# Design review: a minibinder for a Solanaceae Agenet domain-containing protein

The target is an Agenet domain-containing protein from Solanaceae.

Target sequence: MASINVTEMNSVQLHQSRMAMLSESIKSIAFKKQQITKEYEKGDEVEVASQELGFIGSYYAATIICSTGDDYYRIKYKTLLTDDESEPLEDVFSATELRPVPPHQHEKIPENGFRLYDMVDVFDNDGWWFGFISARVGDEYYVYFPTTADNIAYPPHVLRSHQEWSNGKWVFLPRQ

Starting binder sequence: MTAAERFMQRHGVDLDGFSDDDRERYEKLREQQAEAKERYQEAKDNSDDRAEQFEALEEHARQLAELYDFLAARR

This is the structural model for those sequences.
Amino acid sequence: MASINVTEMNSVQLHQSRMAMLSESIKSIAFKKQQITKEYEKGDEVEVASQELGFIGSYYAATIICSTGDDYYRIKYKTLLTDDESEPLEDVFSATELRPVPPHQHEKIPENGFRLYDMVDVFDNDGWWFGFISARVGDEYYVYFPTTADNIAYPPHVLRSHQEWSNGKWVFLPRQ
Amino acid sequence: MTAAERFMQRHGVDLDGFSDDDRERYEKLREQQAEAKERYQEAKDNSDDRAEQFEALEEHARQLAELYDFLAARR
């Protein structure tokens, strides 16, 4: 018997279908350099999307101090400190490692909460880390982090919907 | 600590209460998830083939979902 009966499709087959769709979306996001679509000015709030080992997949809030030429900028982190913890850390990044701060992230958890495979950023270790919802247990969400292969539970208040900065505007990926 | 151990500790799943059949299935799921994680980490770190990387990611996430569904049903 070669026919497939759709009414007998089980939850494992549904998960596999949803995961395949998610994998296609991740291809468009992973390890993308930021496009240079804006010249930043002193005082602009940005997020650093560093390509340094250990920071790939993260976004750290910072303020532009000045241009240093050739689309490079000196920034001051809002959260990261110097090694002796005496003052905010400063560094220089190419504009390809910077993006504006997304529109207000306090626009919340979707009305019915996050769903399996929704793309999110998690605030942890003083920055935002890209991942996707892998489970919901009680009032917490498990988030899978592609860059580290970690899967960790978080309360909803440290999550934001993931947005991409593309061609001078913010976009959400389609929800599953 | 493994993903399964972290889940069981956080959500109060007690291995001592598993039947022999459930214990056997738990061990298989745990091994499959650990192998899938290793394969993804290897592909992520050592392959320049993005299709291979995403296939391994998909498998690891699928194994985690199966493991967590199993454990959650036994809370």
């Amino acid at each position: 018997m070669a026919s497939i009966n759709v009414t007998e499709m089980n939850s494992v087959q549904l998960h596999q279908s949803r995961m395949a769709m998610l994998s296609e979306s991740i291809k468009s996001i992973a390890f993308k350099k930021q496009q240079i679509t804006k010249e930043y000015e002193k005082g602009d709030e940005v997020e650093v999307a560093s390509q340094e080992l250990g920071f790939i997949g993260s976004y750290y809030a910072a303020t532009i101090i000045c241009s240093t030429g050739d689309d490079y900028y000196r920034i001051k982190y809002k959260t990261l400190l110097t090694d002796d913890e005496s003052e905010p850390l400063e560094d220089v990044f190419s504009a390809t490692e910077l993006r504006p701060v997304p529109p207000h992230q306090h626009e919340k958890i979707p009305e019915n909460g996050f769903r399996l495979y929704d793309m999110v950023d998690v605030f942890d270790n003083d920055g935002w880390w890209f991942g996707f919802i892998s489970a919901r247990v009680g009032d917490e969400y498990y988030v899978y982090f592609p860059t580290t292969a970690d899967n960790i539970a978080y309360p909803p208040h440290v999550l934001r919907s993931h947005q991409e900065w593309s061609n001078g505007k913010w976009v959400f990926l389609p929800r599953q | 600590m493994t993903a399964a151990e972290r889940f069981m500790q956080r959500h109060g799943v007690d291995l001592d209460g598993f039947s022999d059949d459930d214990r056997e299935r738990y061990e298989k799921l745990r091994e499959q998830q650990a192998e899938a994680k290793e394969r993804y980490q290897e592909a992520k770190d050592n392959s320049d083939d993005r299709a291979e990387q995403f296939e391994a990611l998909e498998e690891h996430a699928r194994q985690l979902a199966e493991l967590y569904d199993f454990l959650a049903a036994r809370r």

All structures and binding outcomes described here are computed predictions rather than measurements.

## Trial 1: Positions 10 and 58

The substitutions are binder arginine 10 to tyrosine and glutamate 58 to asparagine. Predicted direction of binding: sharply downward. In the working design, Arg10 forms a salt bridge with target Glu140 and rests against Ala153, while binder Glu58 meets target Met19 and hydrogen-bonds to the Ala20 backbone. The variant cannot be placed reliably on the target. Losing the charge pair is a plausible cause, but neither substitution is isolated.

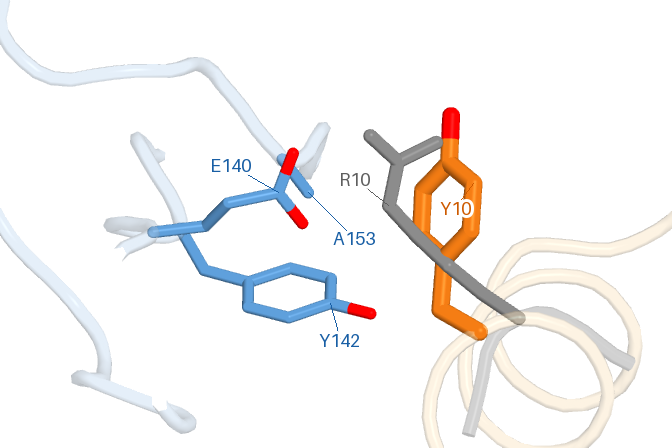
Arginine 10 to tyrosine, overlaid on the earlier pose, with the old side chain gray, the new one orange, and target Glu140, Tyr142 and Ala153 blue. Dashes in these pictures mark polar contacts in a single prediction; the text goes by what most predictions agree on, which may be fewer bonds.

## Trial 2: Position 68

Swapped into the working design, tyrosine 68 to phenylalanine severely impairs predicted binding. Binder Tyr68 lies against target Tyr142 and Asn151 and hydrogen-bonds to the latter. Phenylalanine lacks only the hydroxyl, yet no dependable complex emerges, which suggests that this hydrogen bond matters.

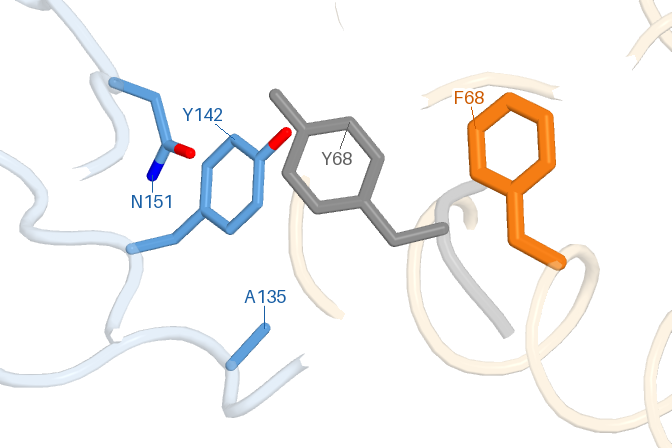
Tyrosine 68 to phenylalanine, overlaid on the earlier pose beside target Ala135, Tyr142 and Asn151.

## Trial 3: Positions 10 and 58

For arginine 10 to proline with glutamate 58 to leucine, the computed verdict is strongly unfavorable. These side chains cannot supply the salt bridge to target Glu140 or the hydrogen bond to target Ala20, and proline may also distort the binder's first helix. The variant's placement is uncertain, and these possible causes cannot be separated.

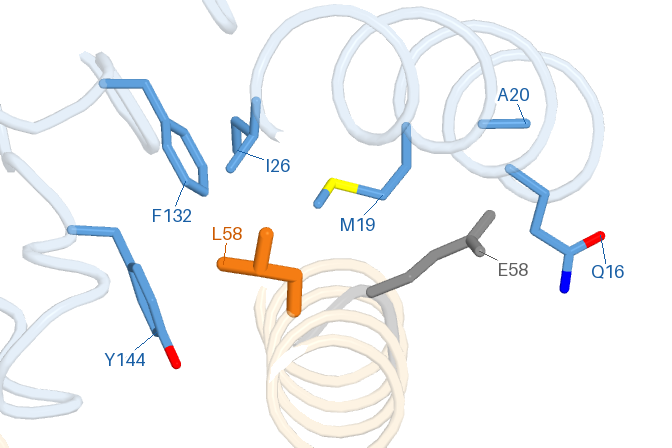
Glutamate 58 to leucine, overlaid on the earlier pose near target Gln16, Met19 and Ala20.

## Trial 4: Position 44

The affinity predicted for lysine 44 to glutamate trails far behind that of the working design. Lys44, in the binder's second helix, leans on target Thr147, whereas the variant finds no convincing fit. A shorter, negatively charged side chain may suit this target loop poorly, since the loop also carries Asp150.

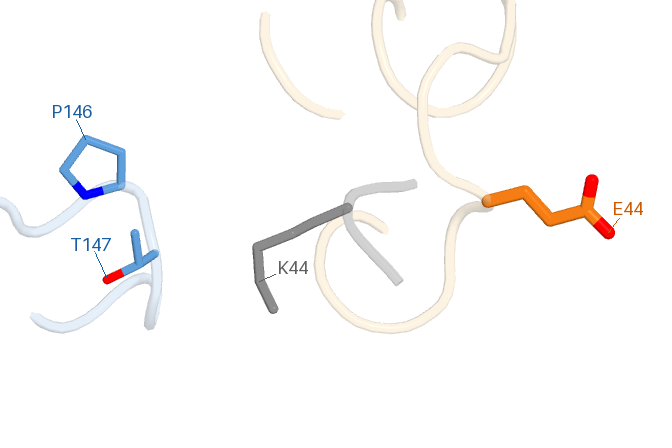
Lysine 44 to glutamate, overlaid on the earlier pose beside target Pro146 and Thr147.

## Trial 5: Positions 7, 58 and 64

According to the model, combining phenylalanine 7 to isoleucine, glutamate 58 to glutamine and leucine 64 to valine likely diminishes binding greatly. Binder Phe7 covers target Val137 and Tyr142, binder Glu58 meets target Met19 and Ala20, and binder Leu64 sits against target Tyr144 and Asn151. No reliable arrangement is found for the variant. Isoleucine and valine are smaller than the residues they replace and branch near the backbone, so they may fill these sites poorly, though no single substitution can be blamed.

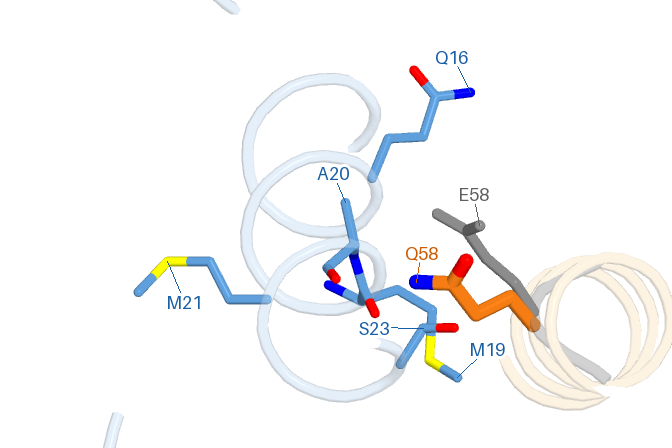
Glutamate 58 to glutamine, overlaid on the earlier pose near target Gln16, Met19 and Ala20.

## Trial 6: Position 54

The model estimates that phenylalanine 54 to arginine weakens binding substantially. Phe54, in the binder's third helix, lies across target Ile26 and Lys27. Arginine would bring positive charge beside a hydrophobic residue and a lysine, which may explain why the variant has no well-defined position on the target.

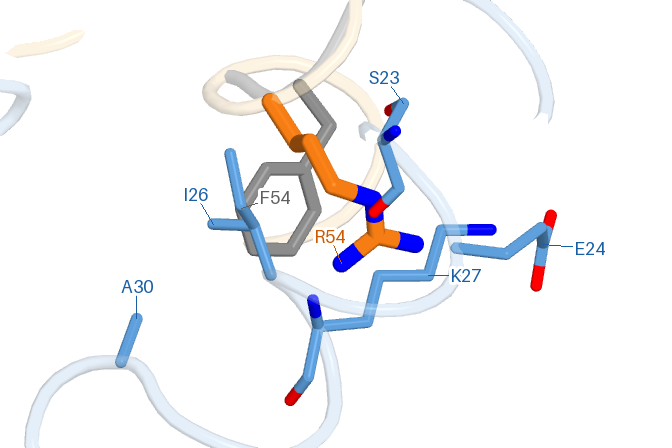
Phenylalanine 54 to arginine, overlaid on the earlier pose beside target Ser23, Ile26 and Lys27.

## Trial 7: Position 68

The substitution is tyrosine 68 to glycine. Expected direction of binding: steeply downward. Glycine removes both the ring that meets target Tyr142 and the hydroxyl available to target Asn151, and it tends to loosen helices. Any of these could contribute to the lack of a credible complex.

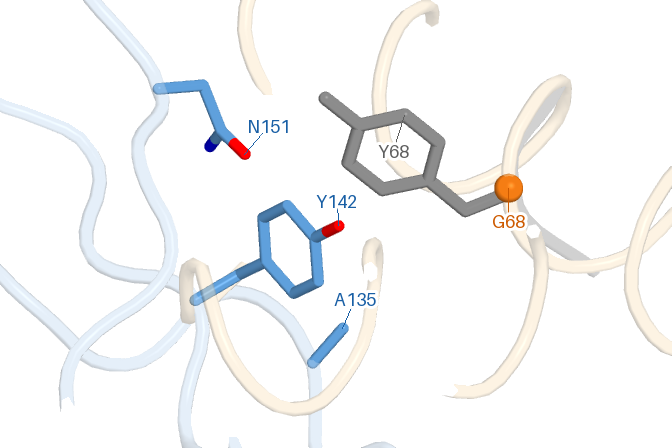
Tyrosine 68 to glycine, overlaid on the earlier pose beside target Ala135, Tyr142 and Asn151.

## Trial 8: Position 21

Introduced into the working design, aspartate 21 to alanine boosts predicted binding. Neither residue makes lasting contact with the target, so the contacts do not explain the gain. Alanine favors helices more than aspartate does and may steady the binder's second helix. This is the first substitution carried forward.

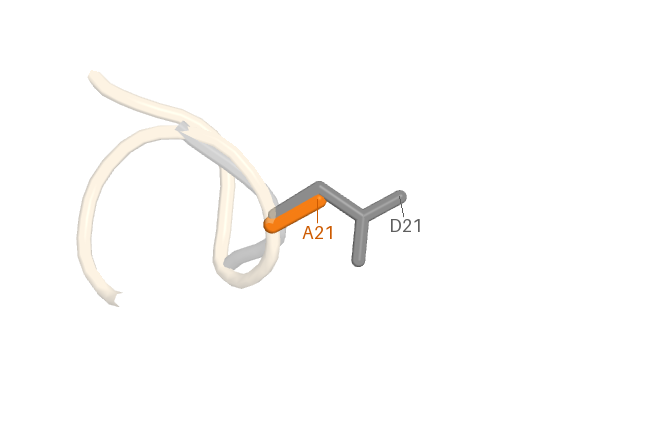
Aspartate 21 to alanine, with the old binder overlaid on the new pose and no target residue near enough to draw.

## Trial 9: Positions 10 and 50

For arginine 10 to asparagine with arginine 50 to asparagine, the modelled verdict is heavily unfavorable. Binder Arg50 has no stable partner on the target, whereas Arg10 pairs with target Glu140. The variant cannot be positioned with confidence. Suspicion falls on the lost salt bridge, although Arg10 again changes alongside another residue.

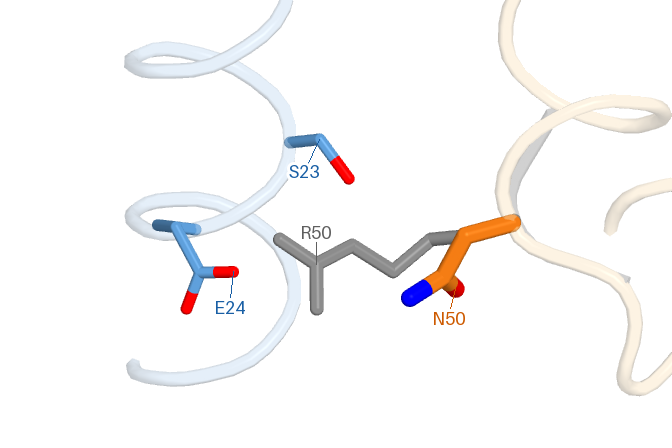
Arginine 50 to asparagine, overlaid on the earlier pose near target Ser23 and Glu24.

## Trial 10: Positions 68 and 69

With tyrosine 68 to phenylalanine and aspartate 69 to serine, computed affinity falls far below that of the working design. Binder Asp69 has no consistent target contact, while Tyr68 hydrogen-bonds to target Asn151. As in trial 2, no trustworthy complex results, so serine apparently does not compensate for the missing hydroxyl.

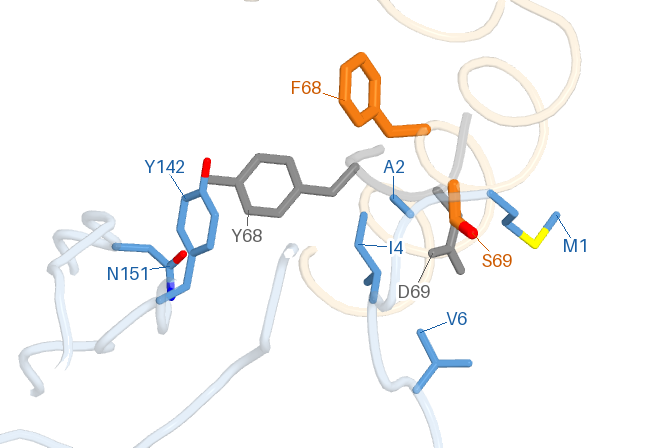
Tyrosine 68 to phenylalanine and aspartate 69 to serine, overlaid on the earlier pose near target Ile4, Tyr142 and Asn151.

## Trial 11: Position 7

The prediction is that phenylalanine 7 to leucine likely reduces binding by a wide margin. Binder Phe7 rests against target Tyr142, and with leucine the binding geometry becomes uncertain. Together with the isoleucine variant in trial 5, this suggests that the ring's size or flat shape matters beyond hydrophobicity alone.

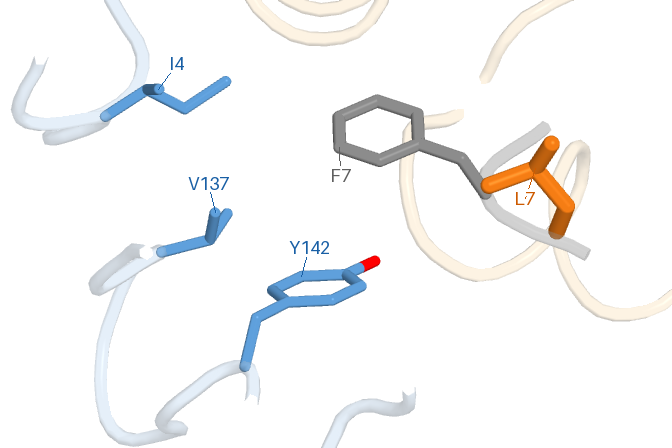
Phenylalanine 7 to leucine, overlaid on the earlier pose beside target Ile4, Val137 and Tyr142.

## Trial 12: Positions 6 and 50

The model estimates that arginine 6 to glutamine with arginine 50 to phenylalanine strengthens binding greatly. Binder Arg6 only grazes target Asn151, and Gln6 holds no regular contact. Phe50, unlike the arginine it replaces, settles against target Ser23, Ile26, Lys27 and Phe31. Elsewhere, binder Lys44 gains a hydrogen bond to the backbone of target Thr147.

The likeliest explanation is that the new ring extends the interface over a partly hydrophobic patch of target helix, although Phe50 is not tested alone. Both substitutions enter the working design.

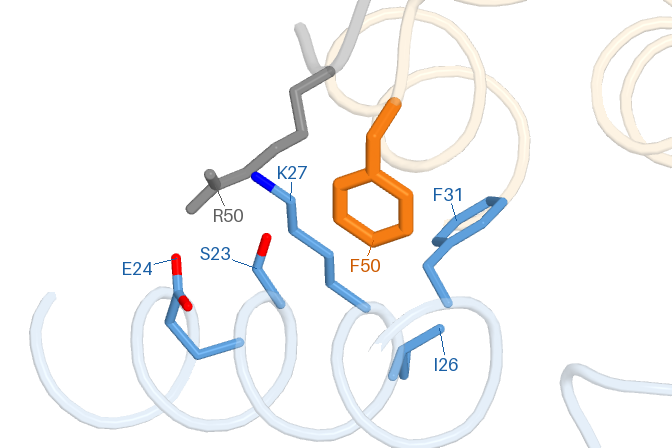
Arginine 50 to phenylalanine, with target Ser23, Glu24, Ile26, Lys27 and Phe31.

## Trial 13: Positions 54, 68 and 75

The substitutions are phenylalanine 54 to leucine, tyrosine 68 to isoleucine and arginine 75 to isoleucine. Predicted direction of binding: downward. Binder Leu54 keeps contact with target Ser23 but loses Ile26. Binder Ile68 gives up target Tyr142 and the Asn151 hydrogen bond, merely brushing Ala135 and Asn151. Binder position 75 skims target Val137 either way, and binder Gln41 loses target Ala149. Thinner contact at positions 54 and 68 plausibly explains the decline, and the working design stays as it is.

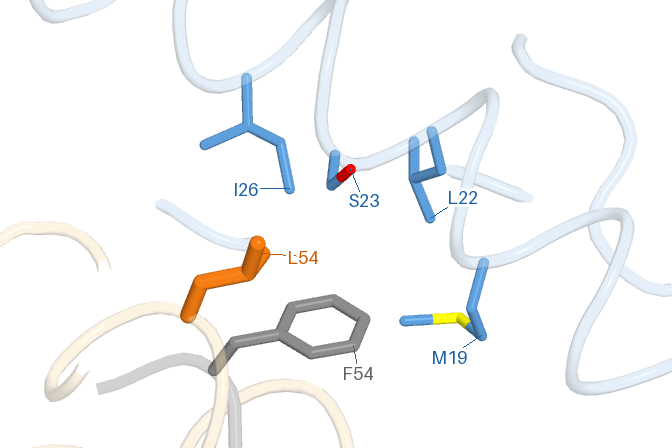
Phenylalanine 54 to leucine, with target Met19, Leu22, Ser23 and Ile26.

## Trial 14: Positions 44, 57 and 61

Placed together in the working design, lysine 44 to leucine, leucine 57 to methionine and alanine 61 to leucine improve predicted binding. Binder Met57 retains target Phe132 and Tyr144 while trading Pro146 for Ile26. Binder Leu61 keeps alanine's contact with target Phe132 and also reaches Tyr144. Binder Leu44 loses the hydrogen bond to the target Thr147 backbone and only lightly touches Pro146 and Thr147. Meanwhile, binder Gln41 gains a hydrogen bond to the target Thr148 backbone, and binder Phe7 loses target Val137.

Fuller hydrophobic coverage of the target's aromatic rings may outweigh the losses, but the credit belongs to the combination. All three substitutions are carried forward.

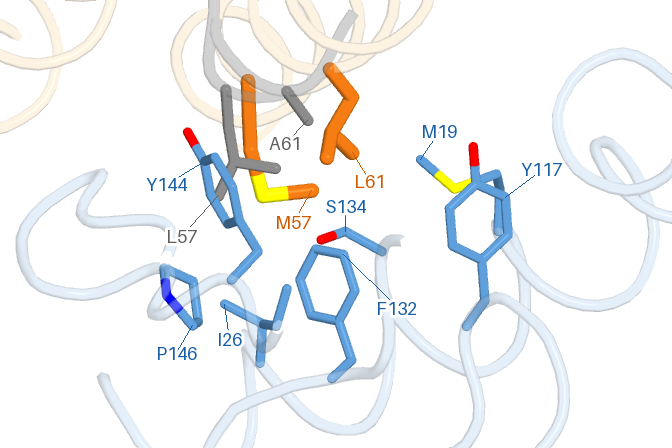
Leucine 57 to methionine and alanine 61 to leucine, with target Ile26, Phe132, Tyr144 and Pro146.

## Trial 15: Position 54

For phenylalanine 54 to methionine, the predicted binding verdict is roughly neutral. Binder Met54 keeps target Ser23 and Ile26 but loses Met19, which binder Met57 now reaches. A long hydrophobic side chain therefore seems able to stand in for the ring. With no clear gain, the working design keeps Phe54.

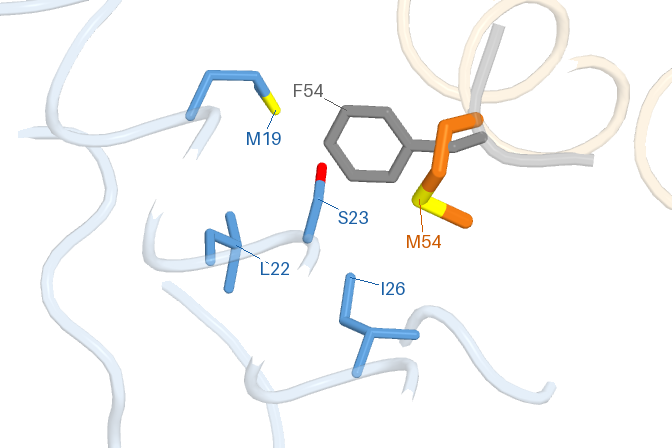
Phenylalanine 54 to methionine, with target Met19, Leu22, Ser23 and Ile26.

## What this target wants from a binder

The best design is that of trial 14, which has a confidently modelled interface and is predicted to bind far better than the start. Its new residues are Gln6, Ala21, Leu44, Phe50, Met57 and Leu61.

Final binder sequence: MTAAEQFMQRHGVDLDGFSDADRERYEKLREQQAEAKERYQEALDNSDDFAEQFEAMEEHLRQLAELYDFLAARR

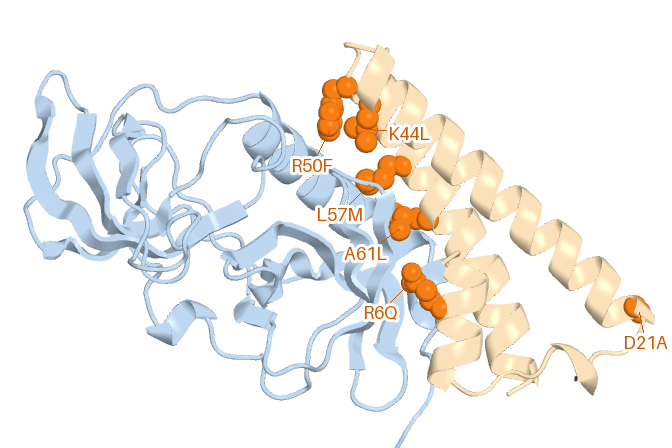
The final complex, with the target pale blue, the binder pale orange and the side chains that differ from the start as orange spheres.

The predictions favor a hydrophobic face along the binder's third helix. Phe50 and either phenylalanine or methionine at position 54 cover the target helix around Ile26. Binder Met57 and Leu61 cover target Phe132 and Tyr144, and binder Leu64 extends this surface to target Asn151.

Around target Tyr142, they favor aromatic Phe7 and Tyr68 on the binder, with the tyrosine hydrogen-bonded to target Asn151. Binder Arg10 appears worth keeping opposite target Glu140, as does binder Glu58 beside target Met19, though the evidence for both comes only from combined substitutions. Binder His11, Lys37, Tyr40, Gln41 and His60 supply further polar contacts whose importance is untested. Away from the interface, alanine is preferred to aspartate at binder position 21.

The predictions argue against arginine at binder position 54, glutamate at 44, smaller aliphatic residues at 7, and replacements that remove the hydroxyl at 68 or, less certainly, the positive charge at 10.